User: The target is a WGR domain protein from Leptospira.

Target sequence: MKHHLTYKDDKSDKFWNIEVSGTSFTVTYGKTGTAGQTSVKDFDTEEKCLKEVQKLLSEKLKKGYMEGEERASSAPVAKKMHRRKSRR

Starting nanobody, numbered sequentially like the target: DVQLVESGGGSVQAGGSLRLSCAASGKTYLIAVMGWFRQAPGKEREGVAAGNDNGNYTYYADSVKGRFTVSLDNAENTVYLQMNSLKPEDTALYYCAATTVSDPDYDNPFKDGYWGQGTQVTVSS

This is the structural model for those sequences.
């Protein structure tokens, strides 16, 4: 299982990729066009891994990321603006 | 959710050393980056040092390069800050911070991150 997500607006042009291998997933993220940074997370079971992957994907899509492969019609919410936290 | 608890602060004379620790709990398996910030009275909070979970990224503020070393222990979900050759200017409240794989924003990596309560470091001359 592999997903490629992108986010682009006036200020940002970035990607977030996730790939599942067995009981682990790998996230790669950064500025579009760069290699980015990578994080690997391991789980006891494939089911726990896939559950967390689906949660992360849902969160990214809600933030306005768009699937980079053949995702149907859903265009990014082009006007969805990042809401800055005022603390810390 | 991730909770962070700092320890190791205290008083030391100039030239001395301290080692700060920050233990993470909760959804620690999602942590991607951990780091240290500090705030002295009357000053803005500044980044001190940070490292990622696979060890191929480290950051140090210019004011601490060569004196401070950050390290992560992924098995213990703990970040350390070894502070050597301490100066009175290092006196501050030191905060631990963490980001997860869900929220790694390359523009502002700790924007939506988790923060500890801080540990005081006091360096007397």
């Amino acid at each position: 299982m592999k997903h490629h997500l992108t986010y682009k607006d006036d200020k940002s042009d970035k990607f977030w990729n996730i790939e599942v291998s067995g009981t682990s997933f790998t996230v790669t993220y950064g500025k579009t066009g760069t290699a980015g940074q990578t994080s690997v997370k391991d789980f006891d079971t494939e089911e726990k891994c896939l559950k967390e992957v689906q949660k992360l994907l849902s969160e990214k899509l809600k933030k306005g990321y768009m699937e980079g492969e053949e995702r149907a019609s859903s265009a990014p919410v082009a006007k969805k603006m990042h809401r800055r936290k005022s603390r810390r | 959710d991730v909770q962070l608890v700092e320890s190791g602060g205290g008083s030391v004379q100039a030239g001395g050393s301290l080692r700060l620790s920050c233990a993470a709990s909760g959804k620690t398996y999602l942590i991607a980056v951990m780091g240290w910030f500090r705030q002295a009275p009357g000053k803005e909070r500044e980044g001190v040092a940070a490292g990622n979970d696979n060890g191929n990224y480290t950051y140090y503020a210019d004011s601490v390069k060569g004196r401070f070393t950050v390290s992560l222990d992924n098995a213990e979900n703990t970040v350390y800050l070894q502070m050597n050759s301490l100066k009175p200017e290092d006196t501050a409240l030191y905060y631990c911070a963490a980001t997860t794989v869900s929220d790694p924003d390359y523009d502002n990596p700790f924007k939506d991150g988790y923060w500890g309560q801080g540990t005081q470091v006091t360096v007397s001359s």

Expert: All structures and changes in binding discussed here are a computer model's predictions, not measurements.

User: In the binder's CDR2, Asn54 hydrogen-bonds to the backbone of target Thr38. What does N54Y do?

Expert: The design ranks worse, and the model cannot place it reliably. Tyrosine is probably too bulky to sit where the short amide meets the target's strand. The starting design remains the template for further edits.

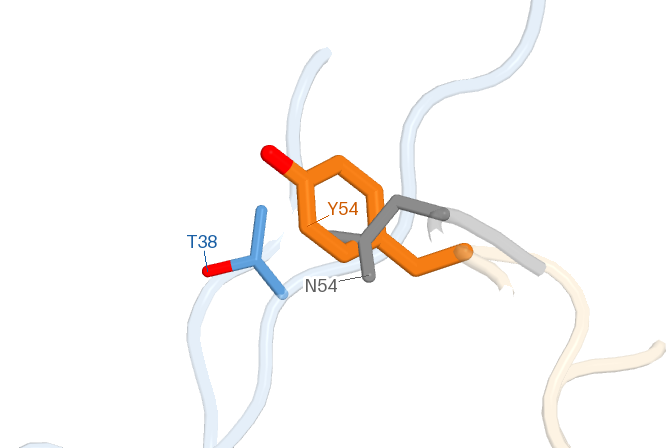
N54Y near target Thr38, with the old side chain gray, the new one orange and target residues blue. Only one of the repeated predictions is pictured each time, with dashes for its possible hydrogen bonds; only those that persist from model to model count as bonds in the text.

User: What about V33Q, S102A and Y106V together? In CDR1, Val33 grazes target Tyr29 and Gln37. In CDR3, Ser102 hydrogen-bonds to target Glu59 and, through backbone, to Lys60, while Tyr106 rests on target Lys14, Gly30 and Lys31.

Expert: This design ranks better and becomes the template. Gln33 hydrogen-bonds to target Tyr29, Ala102 keeps only the backbone bond, and Val106 lies against target Lys14, Tyr29 and Gly30. Closer engagement of that tyrosine may explain the gain, though no single edit can be credited.

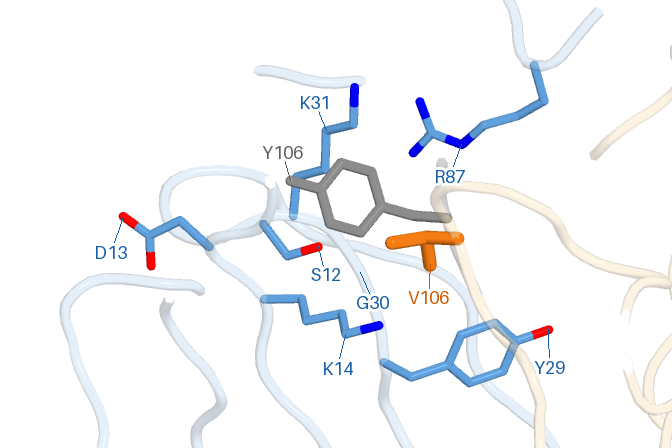
Y106V with target Lys14, Tyr29, Gly30 and Lys31 among the residues drawn.

User: The binder's own Tyr29 leans on target Phe43 and makes a backbone hydrogen bond to Lys41. Binder Asp103 forms a salt bridge with target Lys63. How do Y29W and D103T fare?

Expert: They rank worse. Trp29 keeps Phe43 but loses the hydrogen bond, and Thr103 only brushes target Lys60. Binder Asp112 takes over Lys63, while packing on target Trp16, Gln37 and Ser39 is lost. The larger ring or the missing charge could be unsettling the fit.

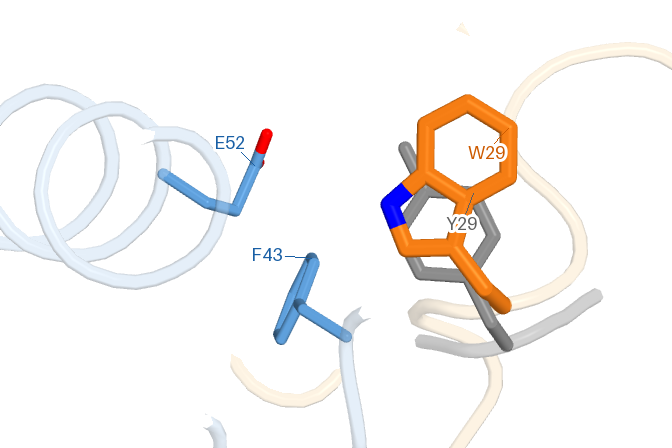
Y29W beside target Phe43 and Glu52.

User: Binder Asp53 packs against and hydrogen-bonds to target Ser39, and forms a salt bridge with Lys41. What happens with D53L?

Expert: The ranking is far worse, with no dependable pose. Leucine is similar in size but offers neither charge nor hydrogen bonding, which this polar patch likely needs.

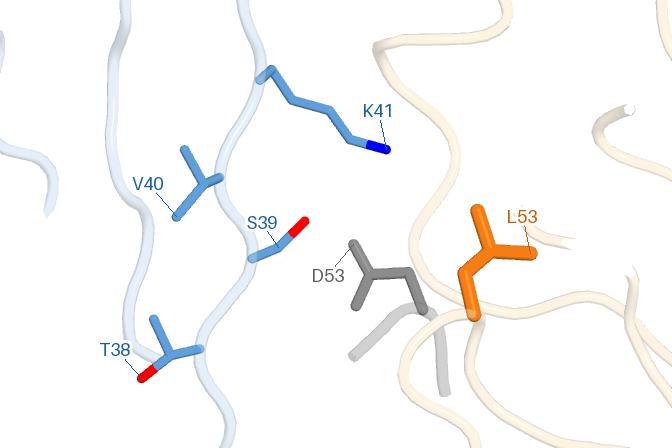
D53L beside target Thr38, Ser39, Val40 and Lys41.

User: And D112Y? In the template, this CDR3 aspartate has no lasting contact with the target.

Expert: It ranks far worse, and its placement is uncertain. Direct contacts don't explain that, though the aspartate may support the loop's shape or supply useful negative charge.

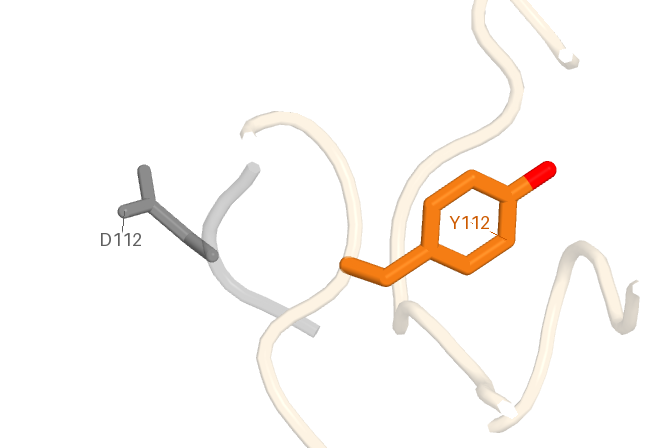
D112Y overlaid on the template's pose, with no target residue close enough to draw.

User: Binder Leu30 rests on target Glu52. Binder Val101 nestles among target Phe25, Val27, Lys41 and Leu56, with a backbone hydrogen bond to Trp16. What of L30R with V101Y?

Expert: The pair ranks worse and yields no trustworthy pose. Tyrosine may overfill the largely hydrophobic pocket, and arginine brings positive charge near target lysines. Either could be responsible.

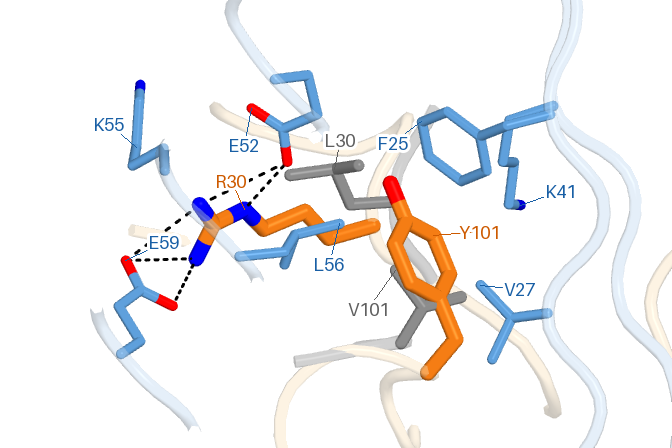
V101Y and L30R among target Phe25, Val27, Lys41, Glu52 and Leu56.

User: Ile31 in CDR1 makes a backbone hydrogen bond to target Lys41. How does I31E do?

Expert: Far worse, and the model finds no convincing arrangement. Despite the neighboring lysine, glutamate probably puts a charge too close to target Val27 and Leu56, or disturbs the loop that presents the bond.

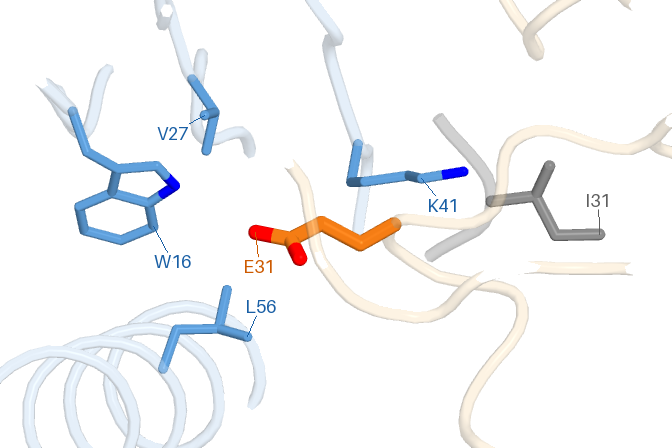
I31E near target Trp16, Val27, Lys41 and Leu56.

User: Neither Asn56 in CDR2 nor Tyr114 in CDR3 touches the target consistently. What do N56D and Y114N do?

Expert: The design ranks better, so both edits join the template. Neither new residue makes a stable contact, and binder Val106 and Asp107 lose their contacts with target Lys14 and Ser12, respectively. The contacts don't account for the gain, though added negative charge may suit this lysine-rich target.

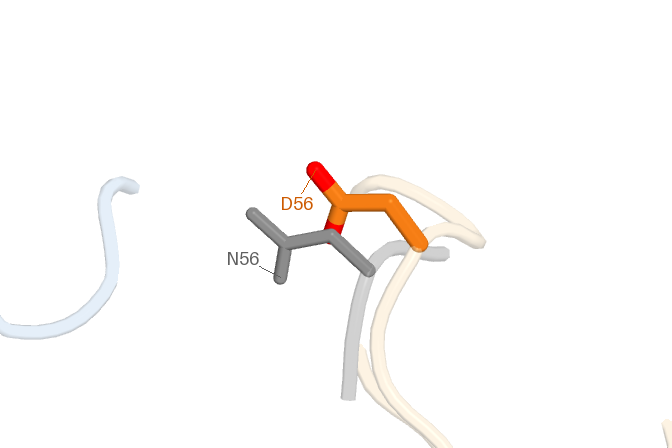
N56D, with no target residue within drawing range.

User: What about L30F with D53T? Binder Leu30 still lies on target Glu52, and Asp53 bonds to target Ser39 and Lys41.

Expert: That ranks far worse and leaves the pose unresolved. Threonine cannot form the salt bridge, and phenylalanine may crowd the target's helix, but their effects can't be separated.

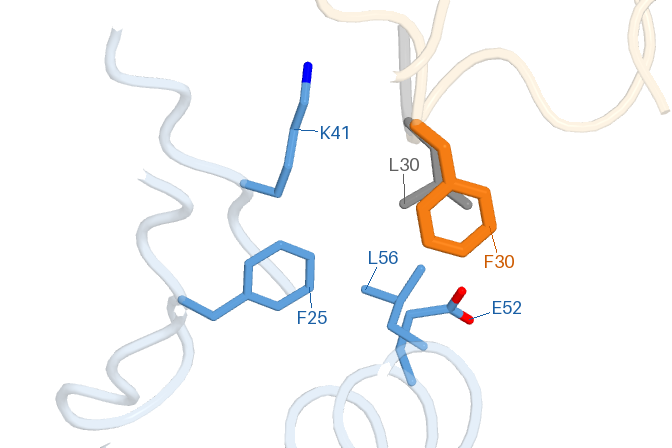
L30F overlaid on the template's pose, near target Phe25, Lys41, Glu52 and Leu56.

User: Asn108 in CDR3 has no persistent target contact. What comes of N108G?

Expert: A better ranking, and the edit is carried forward. Gly108 makes no stable contact either, but binder Val106 regains its packing on target Lys14. Glycine may let the loop bend into a closer fit.

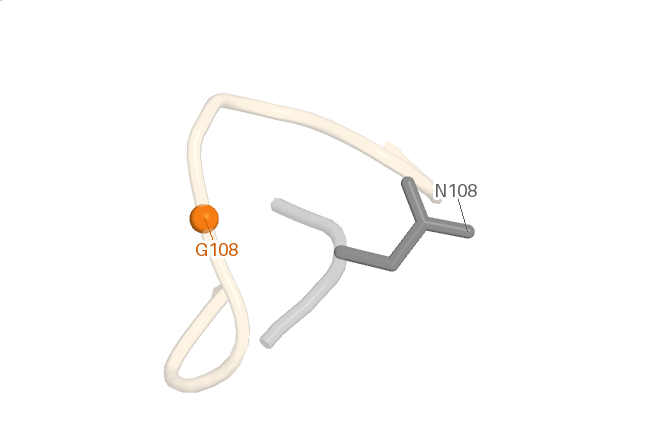
N108G with the earlier binder laid onto the new pose and no target residue close enough to draw.

User: Binder Asp56 now just skims target Thr38. How does D56G compare?

Expert: It ranks far worse, with no reliable placement. So light a contact hardly explains this. Glycine may loosen CDR2, and it also removes a negative charge.

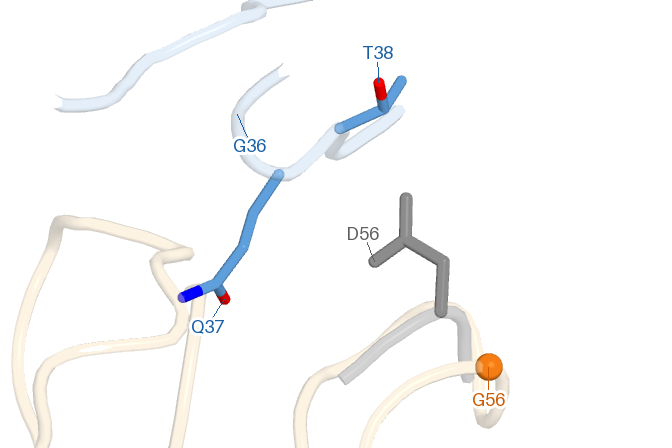
D56G overlaid on the template's pose, near target Gly36, Gln37 and Thr38.

User: Take D53S, D56P and P104L. Binder Asp53 holds target Ser39 and Lys41, Asp56 skims Thr38, and Pro104 sits against target Trp16 and Tyr29.

Expert: This combination ranks far worse, and the binder shifts. Ser53 has only a hydrogen bond to target Lys41, and Pro56 has no lasting contact. Leu104 keeps target Tyr29 and gains a backbone bond to Lys60, but leaves Trp16.

New backbone bonds also form to target Val40 and Lys63, yet binder Gln33 loses its bond to Gln37 and Val101 loses Val27. The new contacts apparently cannot make up for the salt bridge and central packing.

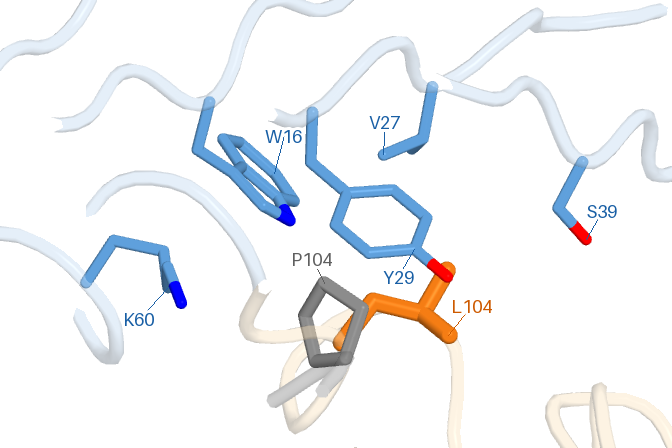
P104L with target Trp16, Val27, Tyr29, Ser39 and Lys60.

User: What does L30Q do alone, given the leucine's packing on target Glu52?

Expert: It ranks far worse, and no clear pose emerges. Glutamine could hydrogen-bond to glutamate, but the site seems to favor leucine's nonpolar surface against the side chain's carbons.

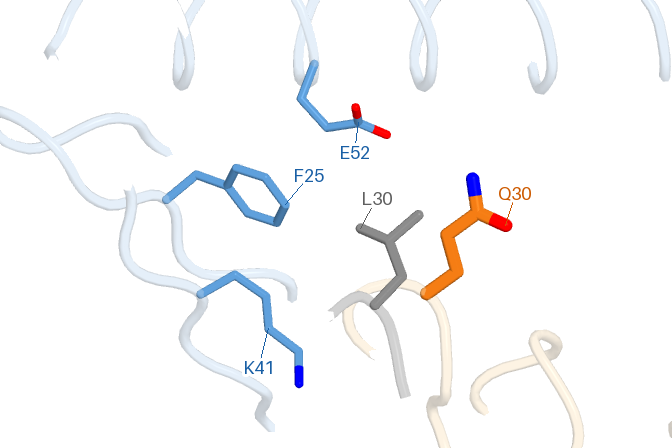
L30Q overlaid on the template's pose, near target Phe25, Lys41 and Glu52.

User: And Q33V with V101P? Binder Gln33 now packs on target Tyr29 and hydrogen-bonds to Gln37, while Val101 fills the pocket by target Phe25, Val27 and Leu56.

Expert: The result is far worse, without a credible pose. Valine at 33 gives up the hydrogen bond but was tolerated in the starting design. Proline is therefore the likelier culprit, as it constrains the backbone that bonds to target Trp16.

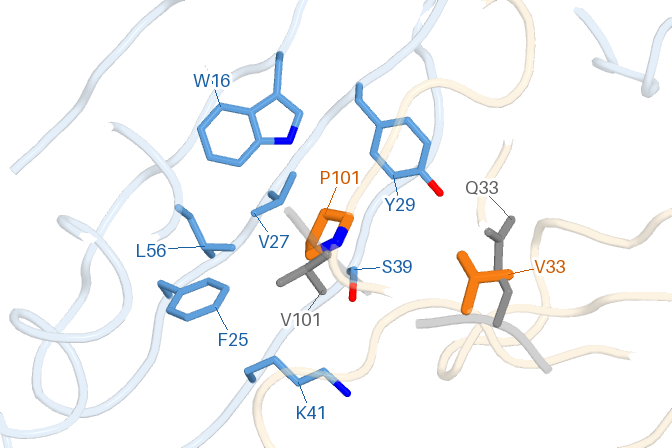
V101P and Q33V among target Trp16, Phe25, Val27, Tyr29 and Leu56.

User: Binder Ile31 has its backbone bond to target Lys41, and Ala32 lightly touches target Tyr29 and Ser39. How do I31W and A32G rank?

Expert: They rank far worse, and the model cannot settle on a pose. Tryptophan may be too large here, while glycine could make CDR1 too flexible.

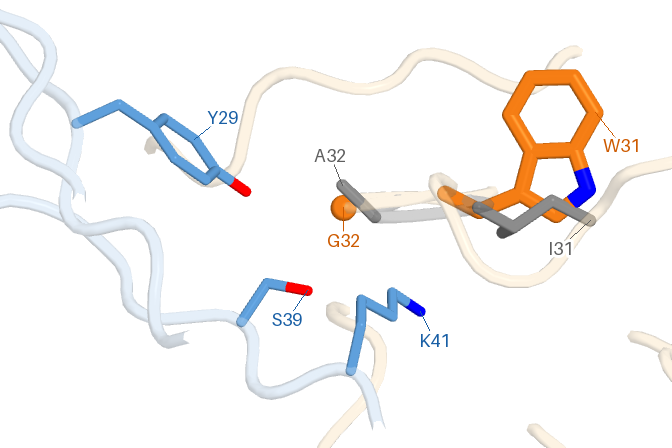
I31W and A32G overlaid on the template's pose, near target Tyr29, Ser39 and Lys41.

User: What if L30T replaces the leucine lying on target Glu52?

Expert: That design ranks far worse. Thr30 loses Glu52 and only grazes target Lys41. Like glutamine, it is more polar than leucine, and it is probably also too short to reach the helix.

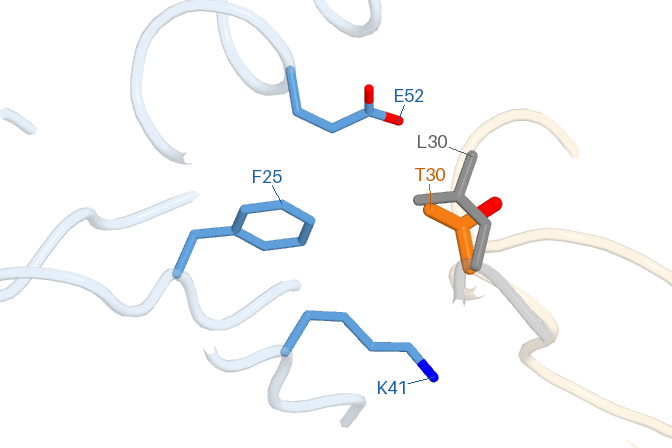
L30T beside target Phe25, Lys41 and Glu52.

User: Consider N52E, N54H and V101S. Binder Asn52 hydrogen-bonds to target Gln37, Asn54 now packs on Thr38, and Val101 occupies the hydrophobic pocket.

Expert: Together they rank far worse, with the pose in doubt. Serine likely underfills the pocket, and the larger CDR2 residues may crowd the target's strand. The blame can't be assigned to one edit.

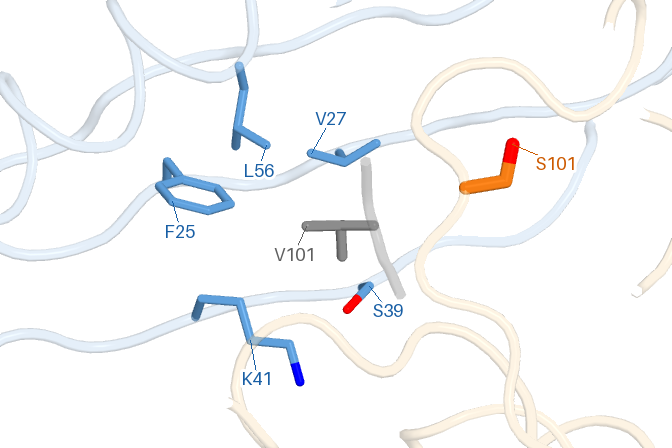
V101S overlaid on the template's pose, among target Phe25, Val27, Ser39, Lys41 and Leu56.

User: What about D103G and P104R? Binder Asp103 pairs with target Lys63, and Pro104 lies against target Trp16 and Tyr29.

Expert: Their ranking is far worse, and no firm pose is found. The edits remove a salt bridge, add positive charge near target lysines and probably loosen CDR3, any of which could hurt.

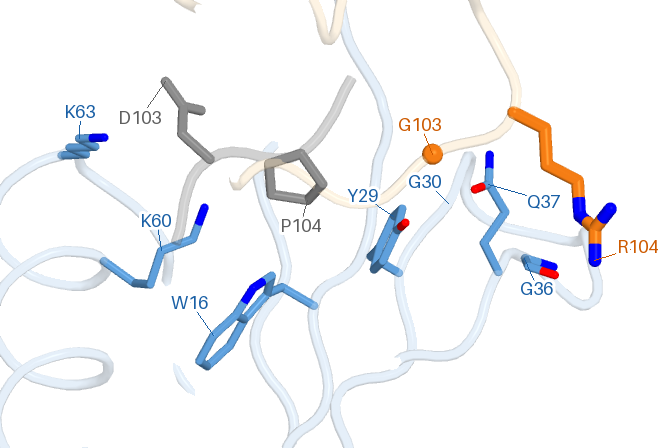
P104R and D103G overlaid on the template's pose, near target Trp16, Tyr29, Lys60 and Lys63.

User: Which design is best overall, and what does this target want?

Expert: The best carries V33Q, N56D, S102A, Y106V, N108G and Y114N. It ranks far better than the start, and its interface is predicted with confidence.

Its sequence is: DVQLVESGGGSVQAGGSLRLSCAASGKTYLIAQMGWFRQAPGKEREGVAAGNDNGDYTYYADSVKGRFTVSLDNAENTVYLQMNSLKPEDTALYYCAATTVADPDVDGPFKDGNWGQGTQVTVSS

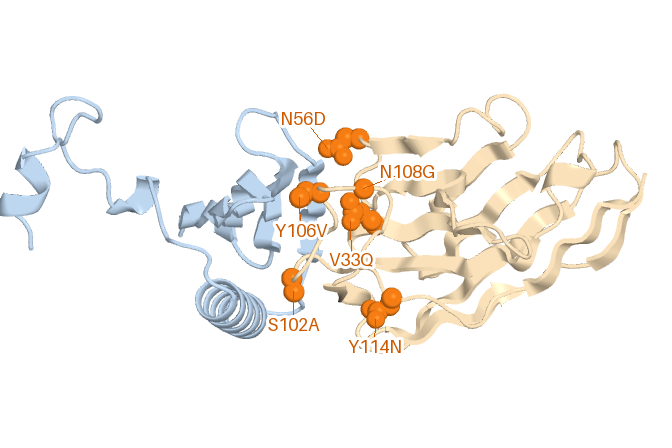
The final complex, with the target pale blue, the binder pale orange and side chains that differ from the start as orange spheres.

The predictions favor compact nonpolar residues in the binder's CDR3: Val101 in the pocket of target Phe25, Val27 and Leu56, Pro104 against Trp16 and Tyr29, and Val106 by Lys14 and Tyr29. In CDR1 they favor Leu30 on target Glu52, Ile31 beside Lys41 and Tyr29 on Phe43.

Around this core, they favor acids facing the target's lysines, with binder Asp53 at Lys41 and Asp103 at Lys63. Amides at binder positions 33, 52 and 54 suit the strand around target Gln37 and Thr38. Support is firmest at positions 30, 31, 53 and 54, where edits were tested alone.

The predictions argue against polar replacements at 30 and 31, losing the acid at 53, and bulky rings at 54 and probably 101. Residues with little or no contact also matter: glycine is favored at 108 but not at 56, and aspartate is preferred to tyrosine at 112.